Side-chain changes in a minibinder against ribosomal protein uS8

A tyrosine ends the chain of small ribosomal subunit protein uS8, and it lay within the site addressed here, a surface of hydrophobic side chains interspersed with arginines and lysines. All structures and binding effects described here were computed, not measured.

Target sequence: MANHDPISDMLTRIRNASEKRHETTRIPASRMSRSIAKVLQKEGFIAQISEEGEGFKTQLVLELKYSGKHRHPTIRSMQRVSKPGLRIYKNTRGLPKILGGLGVAIISTSKGVMSDRDARKQGVGGEVLCYVY

Starting sequence of the 85-residue minibinder: MKMYKMIAQVIVDFIDPKDPGDSKQIEFTLSQIVPEEEATYDENGPAYKAMKAKAEARAKEWLEKNGFDPDKSNVVNPPLFTPLN

Modelled complex:
């Protein structure tokens, strides 16, 4: 697909790897994919981030999390919100709580990419990239 | 047979053409009762597909009734499952 959304591709790769109980998944490295991965790690959805390769071929290696005896994926779902042709912006007061706080929104703000929790602390809004839960 | 209540938080973000610089939002809850074998976080499973269809249909109906373009909207419906005793 020539006009696809790299963020949506990242979310799909992570979601698929979690469903298959893979230990890691590989994502093309970019400023945006690194930023999203760091939020996921900070919020406890992934364990570790490492990088493999060089230059523009660099891949992020995300270590996925599972819990309990049944190894349920910590990431249950990831849903794209803003997309090419339809960007969704919200101010601080407009940021929803996902499942009462069990999930997070990942927001691109003037102060960087962050969770809805951090965006509220800093008093900033921005473009809602995705919801995670 | 063990049954679960599937509860979805439906969030509809949309563009009001009179104020295109700010997205607007409505939120509503949907629920359905599913058997234990369907109470999983499987987006390709029957419980997910049924809930997604309901969420999208209700969002479209509301948007059209209120003069908004469903093609200028985004609908998500994260769910939780609660066992019924």
């Amino acid at each position: 697909m020539a006009n696809h959304d790299p963020i949506s591709d990242m979310l799909t790769r992570i979601r698929n790897a979690s469903e298959k109980r893979h230990e890691t998944t590989r994502i093309p490295a970019s400023r945006m994919s690194r930023s999203i991965a760091k939020v996921l790690q900070k919020e406890g959805f992934i364990a570790q981030i490492s990088e493999e390769g060089e230059g523009f071929k660099t891949q992020l290696v995300l270590e996925l999390k599972y819990s309990g005896k049944h190894r349920h994926p910590t990431i249950r779902s990831m849903q794209r919100v803003s997309k090419p042709g339809l960007r969704i912006y919200k101010n601080t007061r407009g940021l929803p709580k996902i499942l009462g706080g069990l999930g997070v929104a990942i927001i691109s703000t003037s102060k960087g990419v962050m969770s809805d929790r951090d965006a509220r602390k800093q008093g900033v809004g921005g473009e809602v990239l995705c919801y995670v839960y | 047979m063990k049954m679960y209540k599937m509860i979805a938080q439906v969030i509809v973000d949309f563009i009001d053409p009179k104020d295109p610089g700010d997205s607007k939002q409505i939120e509503f809850t949907l629920s359905q009762i599913v058997p234990e074998e369907e109470a999983t976080y499987d987006e390709n499973g029957p419980a997910y597909k049924a809930m997604k269809a309901k969420a999208e249909a209700r969002a479209k109906e509301w948007l059209e009734k209120n003069g908004f373009d469903p093609d200028k909207s985004n609908v998500v419906n994260p769910p939780l499952f609660t066992p019924l005793n």

At the start, Gln9, Ile11 and Asp13 on the binder's first strand met the target between Ile88 and Leu99. Its third strand laid Val76, Pro78, Pro79 and Leu80 over a patch that included target Ile98, Leu99, Tyr131 and the terminal Tyr133. Binder loops reached target Ile88, Arg76 and Arg15.

The first mutant had asparagine in place of Asp13 and arginine in place of Lys72, and was predicted to perform better against the target than the starting design. Asn13 still rested on target Ile88, but a hydrogen bond replaced the salt bridge to target Lys90, to which binder Gln25 now also bonded. Loop residue 72 only grazed the target in either form. Position 13 thus seemed the likelier cause, although neither mutation was tested alone. Both entered the running best.

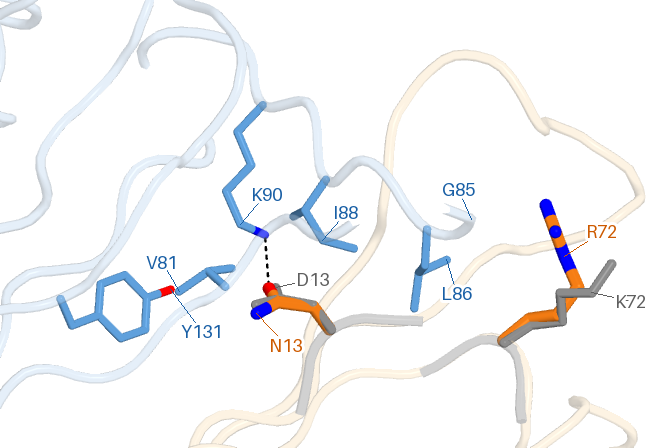
Asparagine in place of Asp13 and arginine in place of Lys72, with old side chains gray, new ones orange, and target residues including Leu86, Ile88 and Lys90 blue. These views use one predicted model apiece and draw its polar contacts as dashes; some don't hold up in repeat predictions, and the text doesn't count them.

With tryptophan in place of Gln25 and serine in place of Glu43, the predicted strength of binding shrank. On the second strand, Trp25 traded the hydrogen bond to target Lys90 for contact with Pro96. The short Ser43, in a loop, lost the salt bridge to target Arg15 and the hydrogen bond to Ser77. The new packing apparently did not repay these losses.

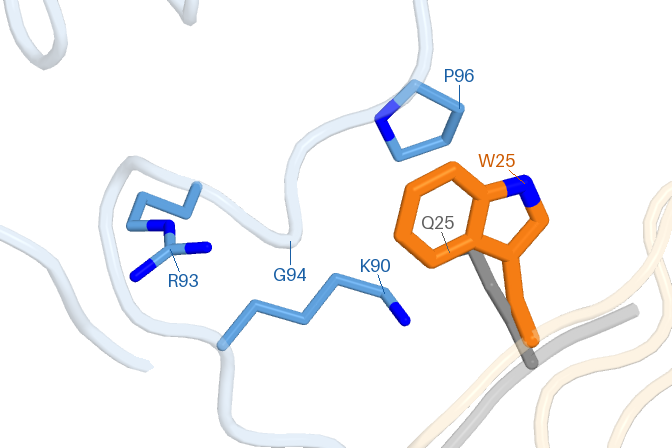
Tryptophan in place of Gln25, with target Lys90 and Pro96.

Relative to the running best, glutamate in place of Gln9 and aspartate in place of Tyr41 greatly weakened the modelled association. Gln9 had bonded to the backbone of target Lys97 and Leu99, and loop residue Tyr41 had lain against target Arg76. The mutant could not be placed reliably, so its contacts were unknown. In general, glutamate lacks the hydrogen-bond donor of an amide, and aspartate lacks the broad face of a ring.

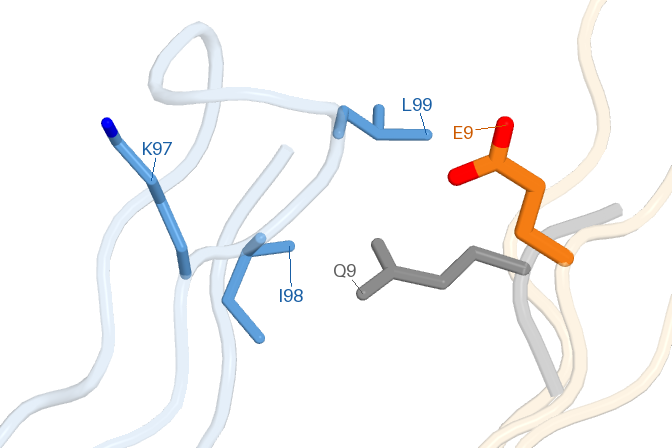
Glutamate in place of Gln9, with target Lys97, Ile98 and Leu99.

With phenylalanine in place of Gln9 and tryptophan in place of Gln25, the computed interaction suffered severely. No dependable arrangement of the complex emerged. Bulky rings had replaced the amides that bonded to the target backbone and to target Lys90, and losing those bonds may have left the strands poorly anchored.

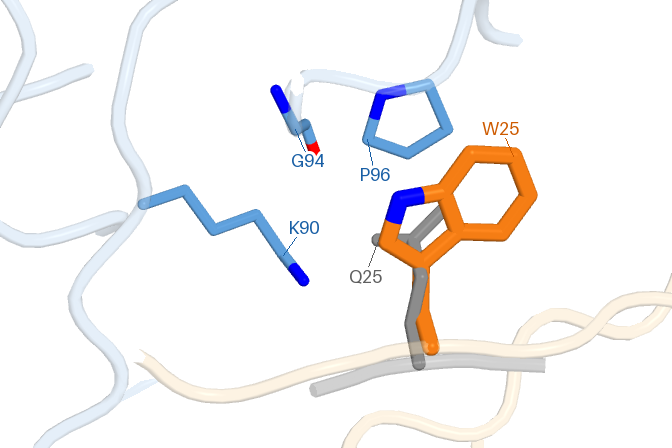
Tryptophan in place of Gln25, beside target Lys90, Gly94 and Pro96.

With arginine in place of Glu27 and proline in place of Ser73, the binder was predicted to bind much less tightly. The original residues had only brushed target Pro96 and Leu86, respectively, and the mutant's position was uncertain, so contacts did not explain the result. Proline may have distorted the third strand, or target Lys97 may have repelled the arginine on the second.

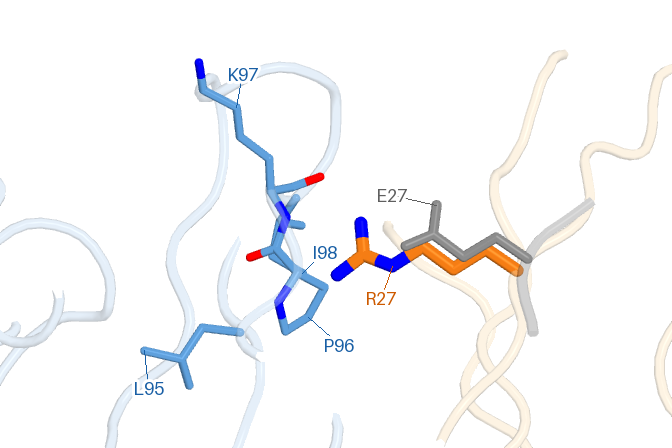
Arginine in place of Glu27, overlaid on the earlier design's pose, with target Pro96 and Lys97.

Between the running best and a mutant with threonine in place of Ser23 and leucine in place of Pro78, the better predicted binder was the mutant. In its loop, Thr23 preserved serine's packing against target Ile88 and hydrogen bonding to the Tyr89 backbone. Leu78 kept proline's contacts with target Leu99 and Tyr133 and extended to Gln79, Ile98 and Tyr131, while binder Pro79 exchanged packing on target Tyr133 for a backbone hydrogen bond. Fuller coverage of the hydrophobic patch was a plausible cause, though threonine's share was unresolved. Both mutations were kept.

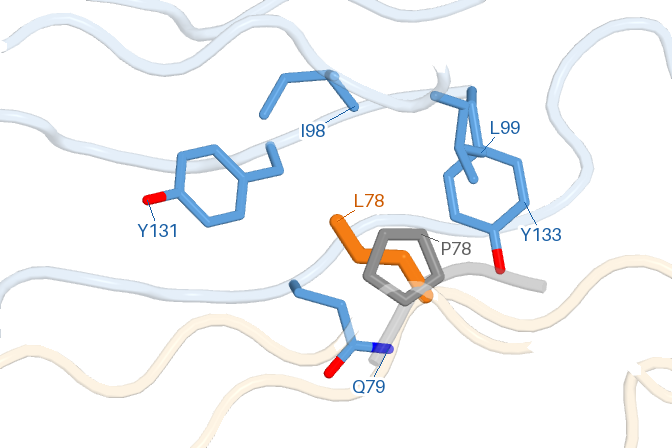
Leucine in place of Pro78, with target Gln79, Ile98, Leu99, Tyr131 and Tyr133.

A mutant with glutamate in place of Tyr41 and glycine in place of Arg72 was predicted to perform far worse than the running best. Tyr41 had lain against target Arg76 and Tyr133, whereas glutamate scarcely reached Arg76 despite its complementary charge. Position 72 remained marginal, but binder Ile15 lost contact with target Leu86. Both the missing ring and a more flexible glycine loop could have contributed.

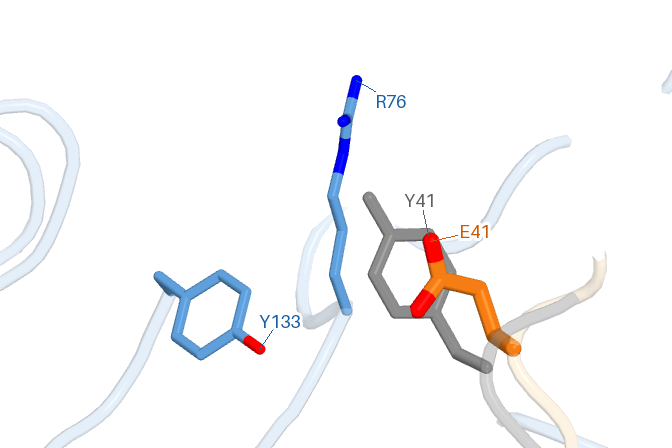
Glutamate in place of Tyr41, with target Arg76 and Tyr133.

With methionine in place of Glu43 and alanine in place of Asn77, the computed strength of binding grew. Met43 gave up the salt bridge to target Arg15 and the hydrogen bond to Gln79, but packed against both residues. It also removed a negative charge that had been near target Glu19 in the starting design. On the third strand, Ala77 made a backbone hydrogen bond to target Gln79, which asparagine had hardly touched. Elsewhere, binder Asn13 bonded to target Tyr131, and the binder's Thr23 backbone to target Lys90, suggesting a better overall fit. Both mutations were carried forward.

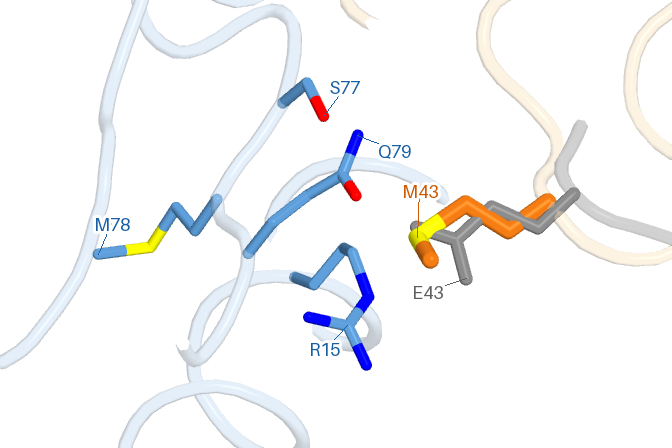
Methionine in place of Glu43, with target Arg15, Ser77 and Gln79.

Phenylalanine in place of Pro79 and glutamine in place of Leu80 weakened the predicted association relative to the running best. Phe79 kept the backbone bond to target Tyr133, but its ring added no packing. Gln80 held target Leu99 and lost Tyr133, perhaps fitting this surface less well than leucine. Hydrogen bonds from binder Asn13 to target Tyr131 and from binder Tyr48 to target Gln79 also disappeared.

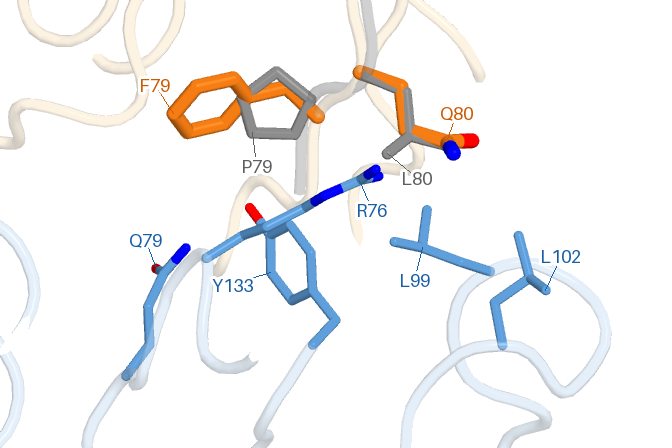
Phenylalanine in place of Pro79 and glutamine in place of Leu80, with target Leu99, Leu102 and Tyr133.

With methionine in place of Thr23 and proline in place of Tyr41, the modelled interaction suffered badly. Met23 lay against target Ile88 and Tyr89 but made none of threonine's hydrogen bonds. Pro41 touched target Arg76 and Ser77 but no longer Tyr133. Either loop could have accounted for the decline.

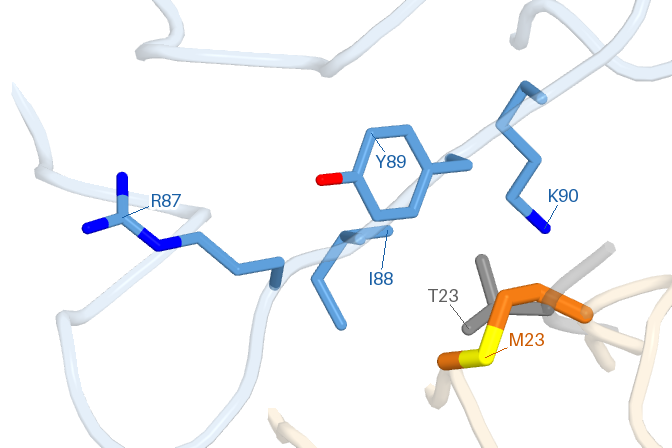
Methionine in place of Thr23, with target Ile88, Tyr89 and Lys90.

With aspartate in place of Ile11 and tryptophan in place of Ser73, the binder was expected to bind less tightly. Ile11 had packed against target Pro96 and Tyr131; aspartate hydrogen-bonded to the tyrosine but left the proline. Trp73, like serine, only skimmed target Leu86. Binder Asn13, Thr23 and Gln25 all lost some hydrogen bonding, so a charge at position 11 may have unsettled the surrounding network.

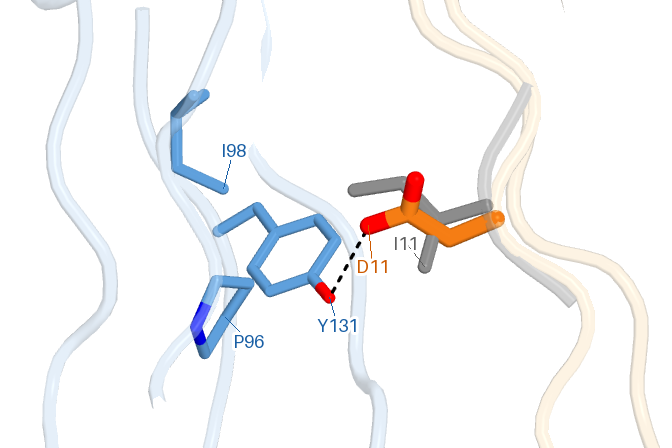
Aspartate in place of Ile11, with target Pro96, Ile98 and Tyr131.

Of the running best and a mutant with glutamate in place of Met43 and phenylalanine in place of Leu78, the better predicted binder was by far the running best. The restored glutamate did not recover its salt bridge to target Arg15. Phe78 met the same target residues as leucine, but binder Ile11 and Asn13 both lost target Tyr131, suggesting that the ring crowded that tyrosine.

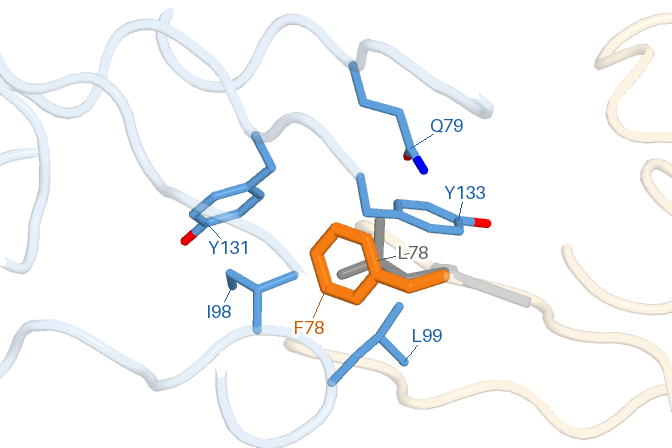
Phenylalanine in place of Leu78, with target Ile98, Leu99, Tyr131 and Tyr133.

A mutant with phenylalanine in place of Leu78 and glutamine in place of Leu80 was computed to perform far worse than the running best. Phe78 covered the patch, but the first strand again lost target Tyr131, and Gln80 again missed target Tyr133. A new hydrogen bond from binder Tyr41 to target Arg76 apparently did not compensate.

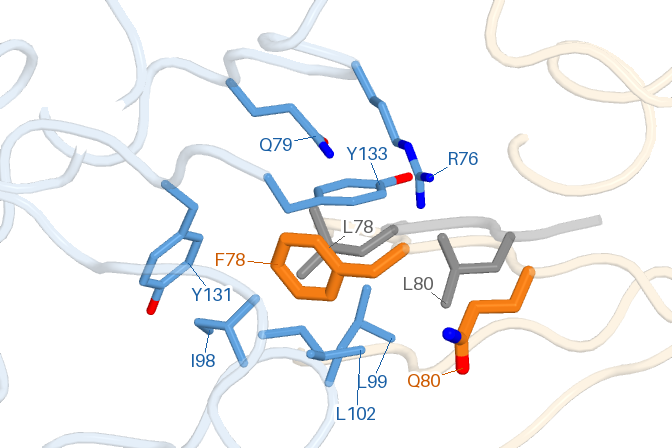
Phenylalanine in place of Leu78 and glutamine in place of Leu80, with target Leu99, Tyr131 and Tyr133.

With histidine in place of Gln25 and phenylalanine in place of Leu78, the modelled strength of binding fell. His25 retained the bond to target Lys90 and added contact with Pro96, while Phe78 kept leucine's partners. As in every Phe78 mutant, binder Ile11 and Asn13 parted from target Tyr131, making phenylalanine the likelier cause.

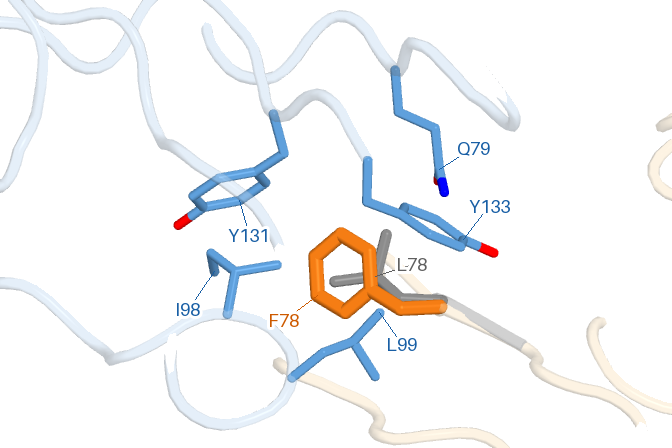
Phenylalanine in place of Leu78, among target Gln79, Ile98, Leu99, Tyr131 and Tyr133.

Relative to the running best, tyrosine in place of Asn13 and tryptophan in place of Leu78 sharply weakened the predicted association. Tyr13 packed more widely but gave up the hydrogen bond to target Lys90, and Trp78 spread to target Ser77, Gln79 and Val132. Meanwhile, binder Ile11 lost target Tyr131, and binder Pro79 lost its bond to target Tyr133. The added bulk seemed to displace more useful contacts than it made.

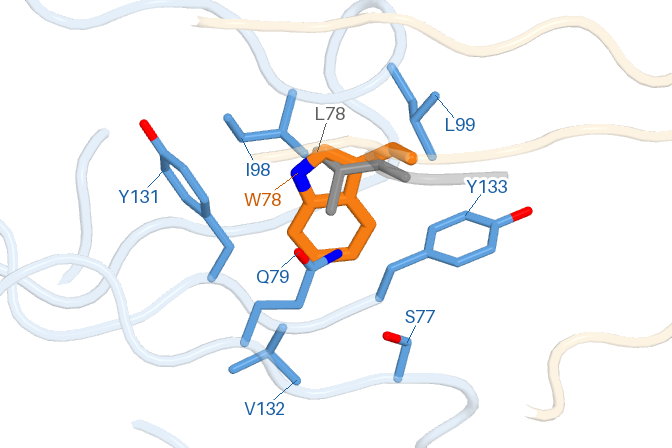
Tryptophan in place of Leu78, with target Ser77, Gln79, Tyr131, Val132 and Tyr133.

With histidine in place of Leu78 and phenylalanine in place of Leu80, the computed interaction suffered greatly. His78 retained leucine's neighbours but set a polar ring on the hydrophobic patch, probably at a cost. Phe80 held target Leu99 without Tyr133, suggesting that shape mattered there. Binder Met43 and Asn74 also lost target Arg15 and Val81, respectively.

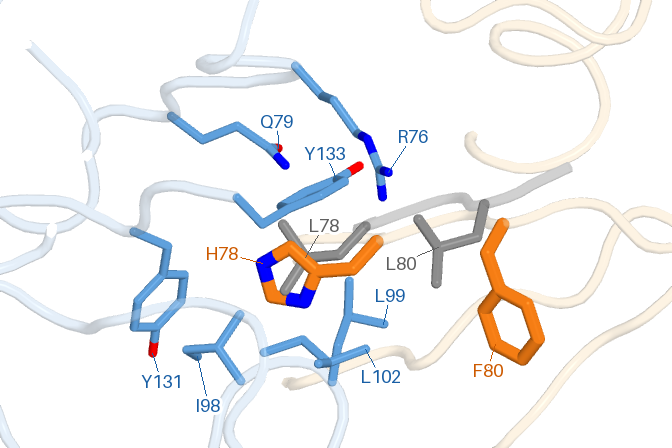
Histidine in place of Leu78 and phenylalanine in place of Leu80, with target Ile98, Leu99, Tyr131 and Tyr133.

With glycine in place of Gln32 and proline in place of Leu78, the binder was predicted to bind far less tightly. Proline did not reach target Ile98 or Tyr131, and the flanking binder residues, Ala77 and Pro79, lost their backbone bonds to the target. This probably explained much of the decline. Position 32 had no lasting target contact in either form, although glycine may have destabilised the second strand.

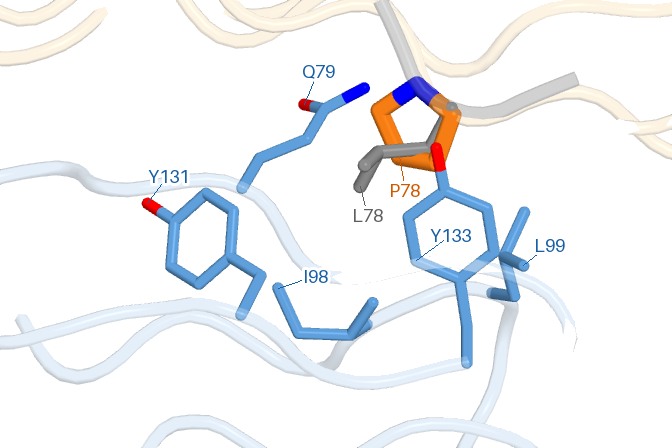
Proline in place of Leu78, with target Ile98, Leu99, Tyr131 and Tyr133.

The best design overall was the eighth mutant, carrying Asn13, Thr23, Met43, Arg72, Ala77 and Leu78. It was predicted to bind far better than the starting design, and its interface was modelled with confidence.

Final sequence: MKMYKMIAQVIVNFIDPKDPGDTKQIEFTLSQIVPEEEATYDMNGPAYKAMKAKAEARAKEWLEKNGFDPDRSNVVALPLFTPLN

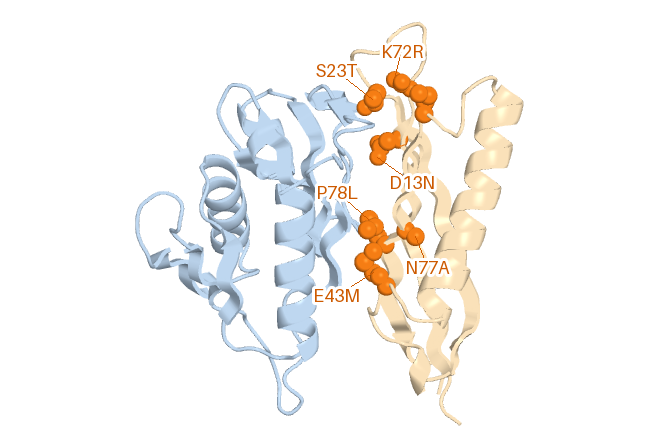
The final complex, with the target pale blue, the binder pale orange, and side chains that differ from the start as orange spheres.

Because mutations came in pairs, preferences at single positions remained inferences. On the third strand, the predictions favored leucines at binder positions 78 and 80, covering the patch of target Ile98, Leu99, Tyr131 and Tyr133, with a small residue at 77. On the first, they favored a hydrophobic Ile11 between neutral amides: Gln9 for the target backbone and Asn13 for target Lys90 and Tyr131, supported by binder Gln25. In the loops, they favored a small hydroxyl side chain at 23, an aromatic ring at 41 against target Arg76, and methionine at 43 against target Arg15 and Gln79. They disfavored aromatic rings or proline at 78, glutamine or phenylalanine at 80, bulky replacements that sacrificed hydrogen bonds, and acids at 9, 11 and 41, despite the target's many basic residues.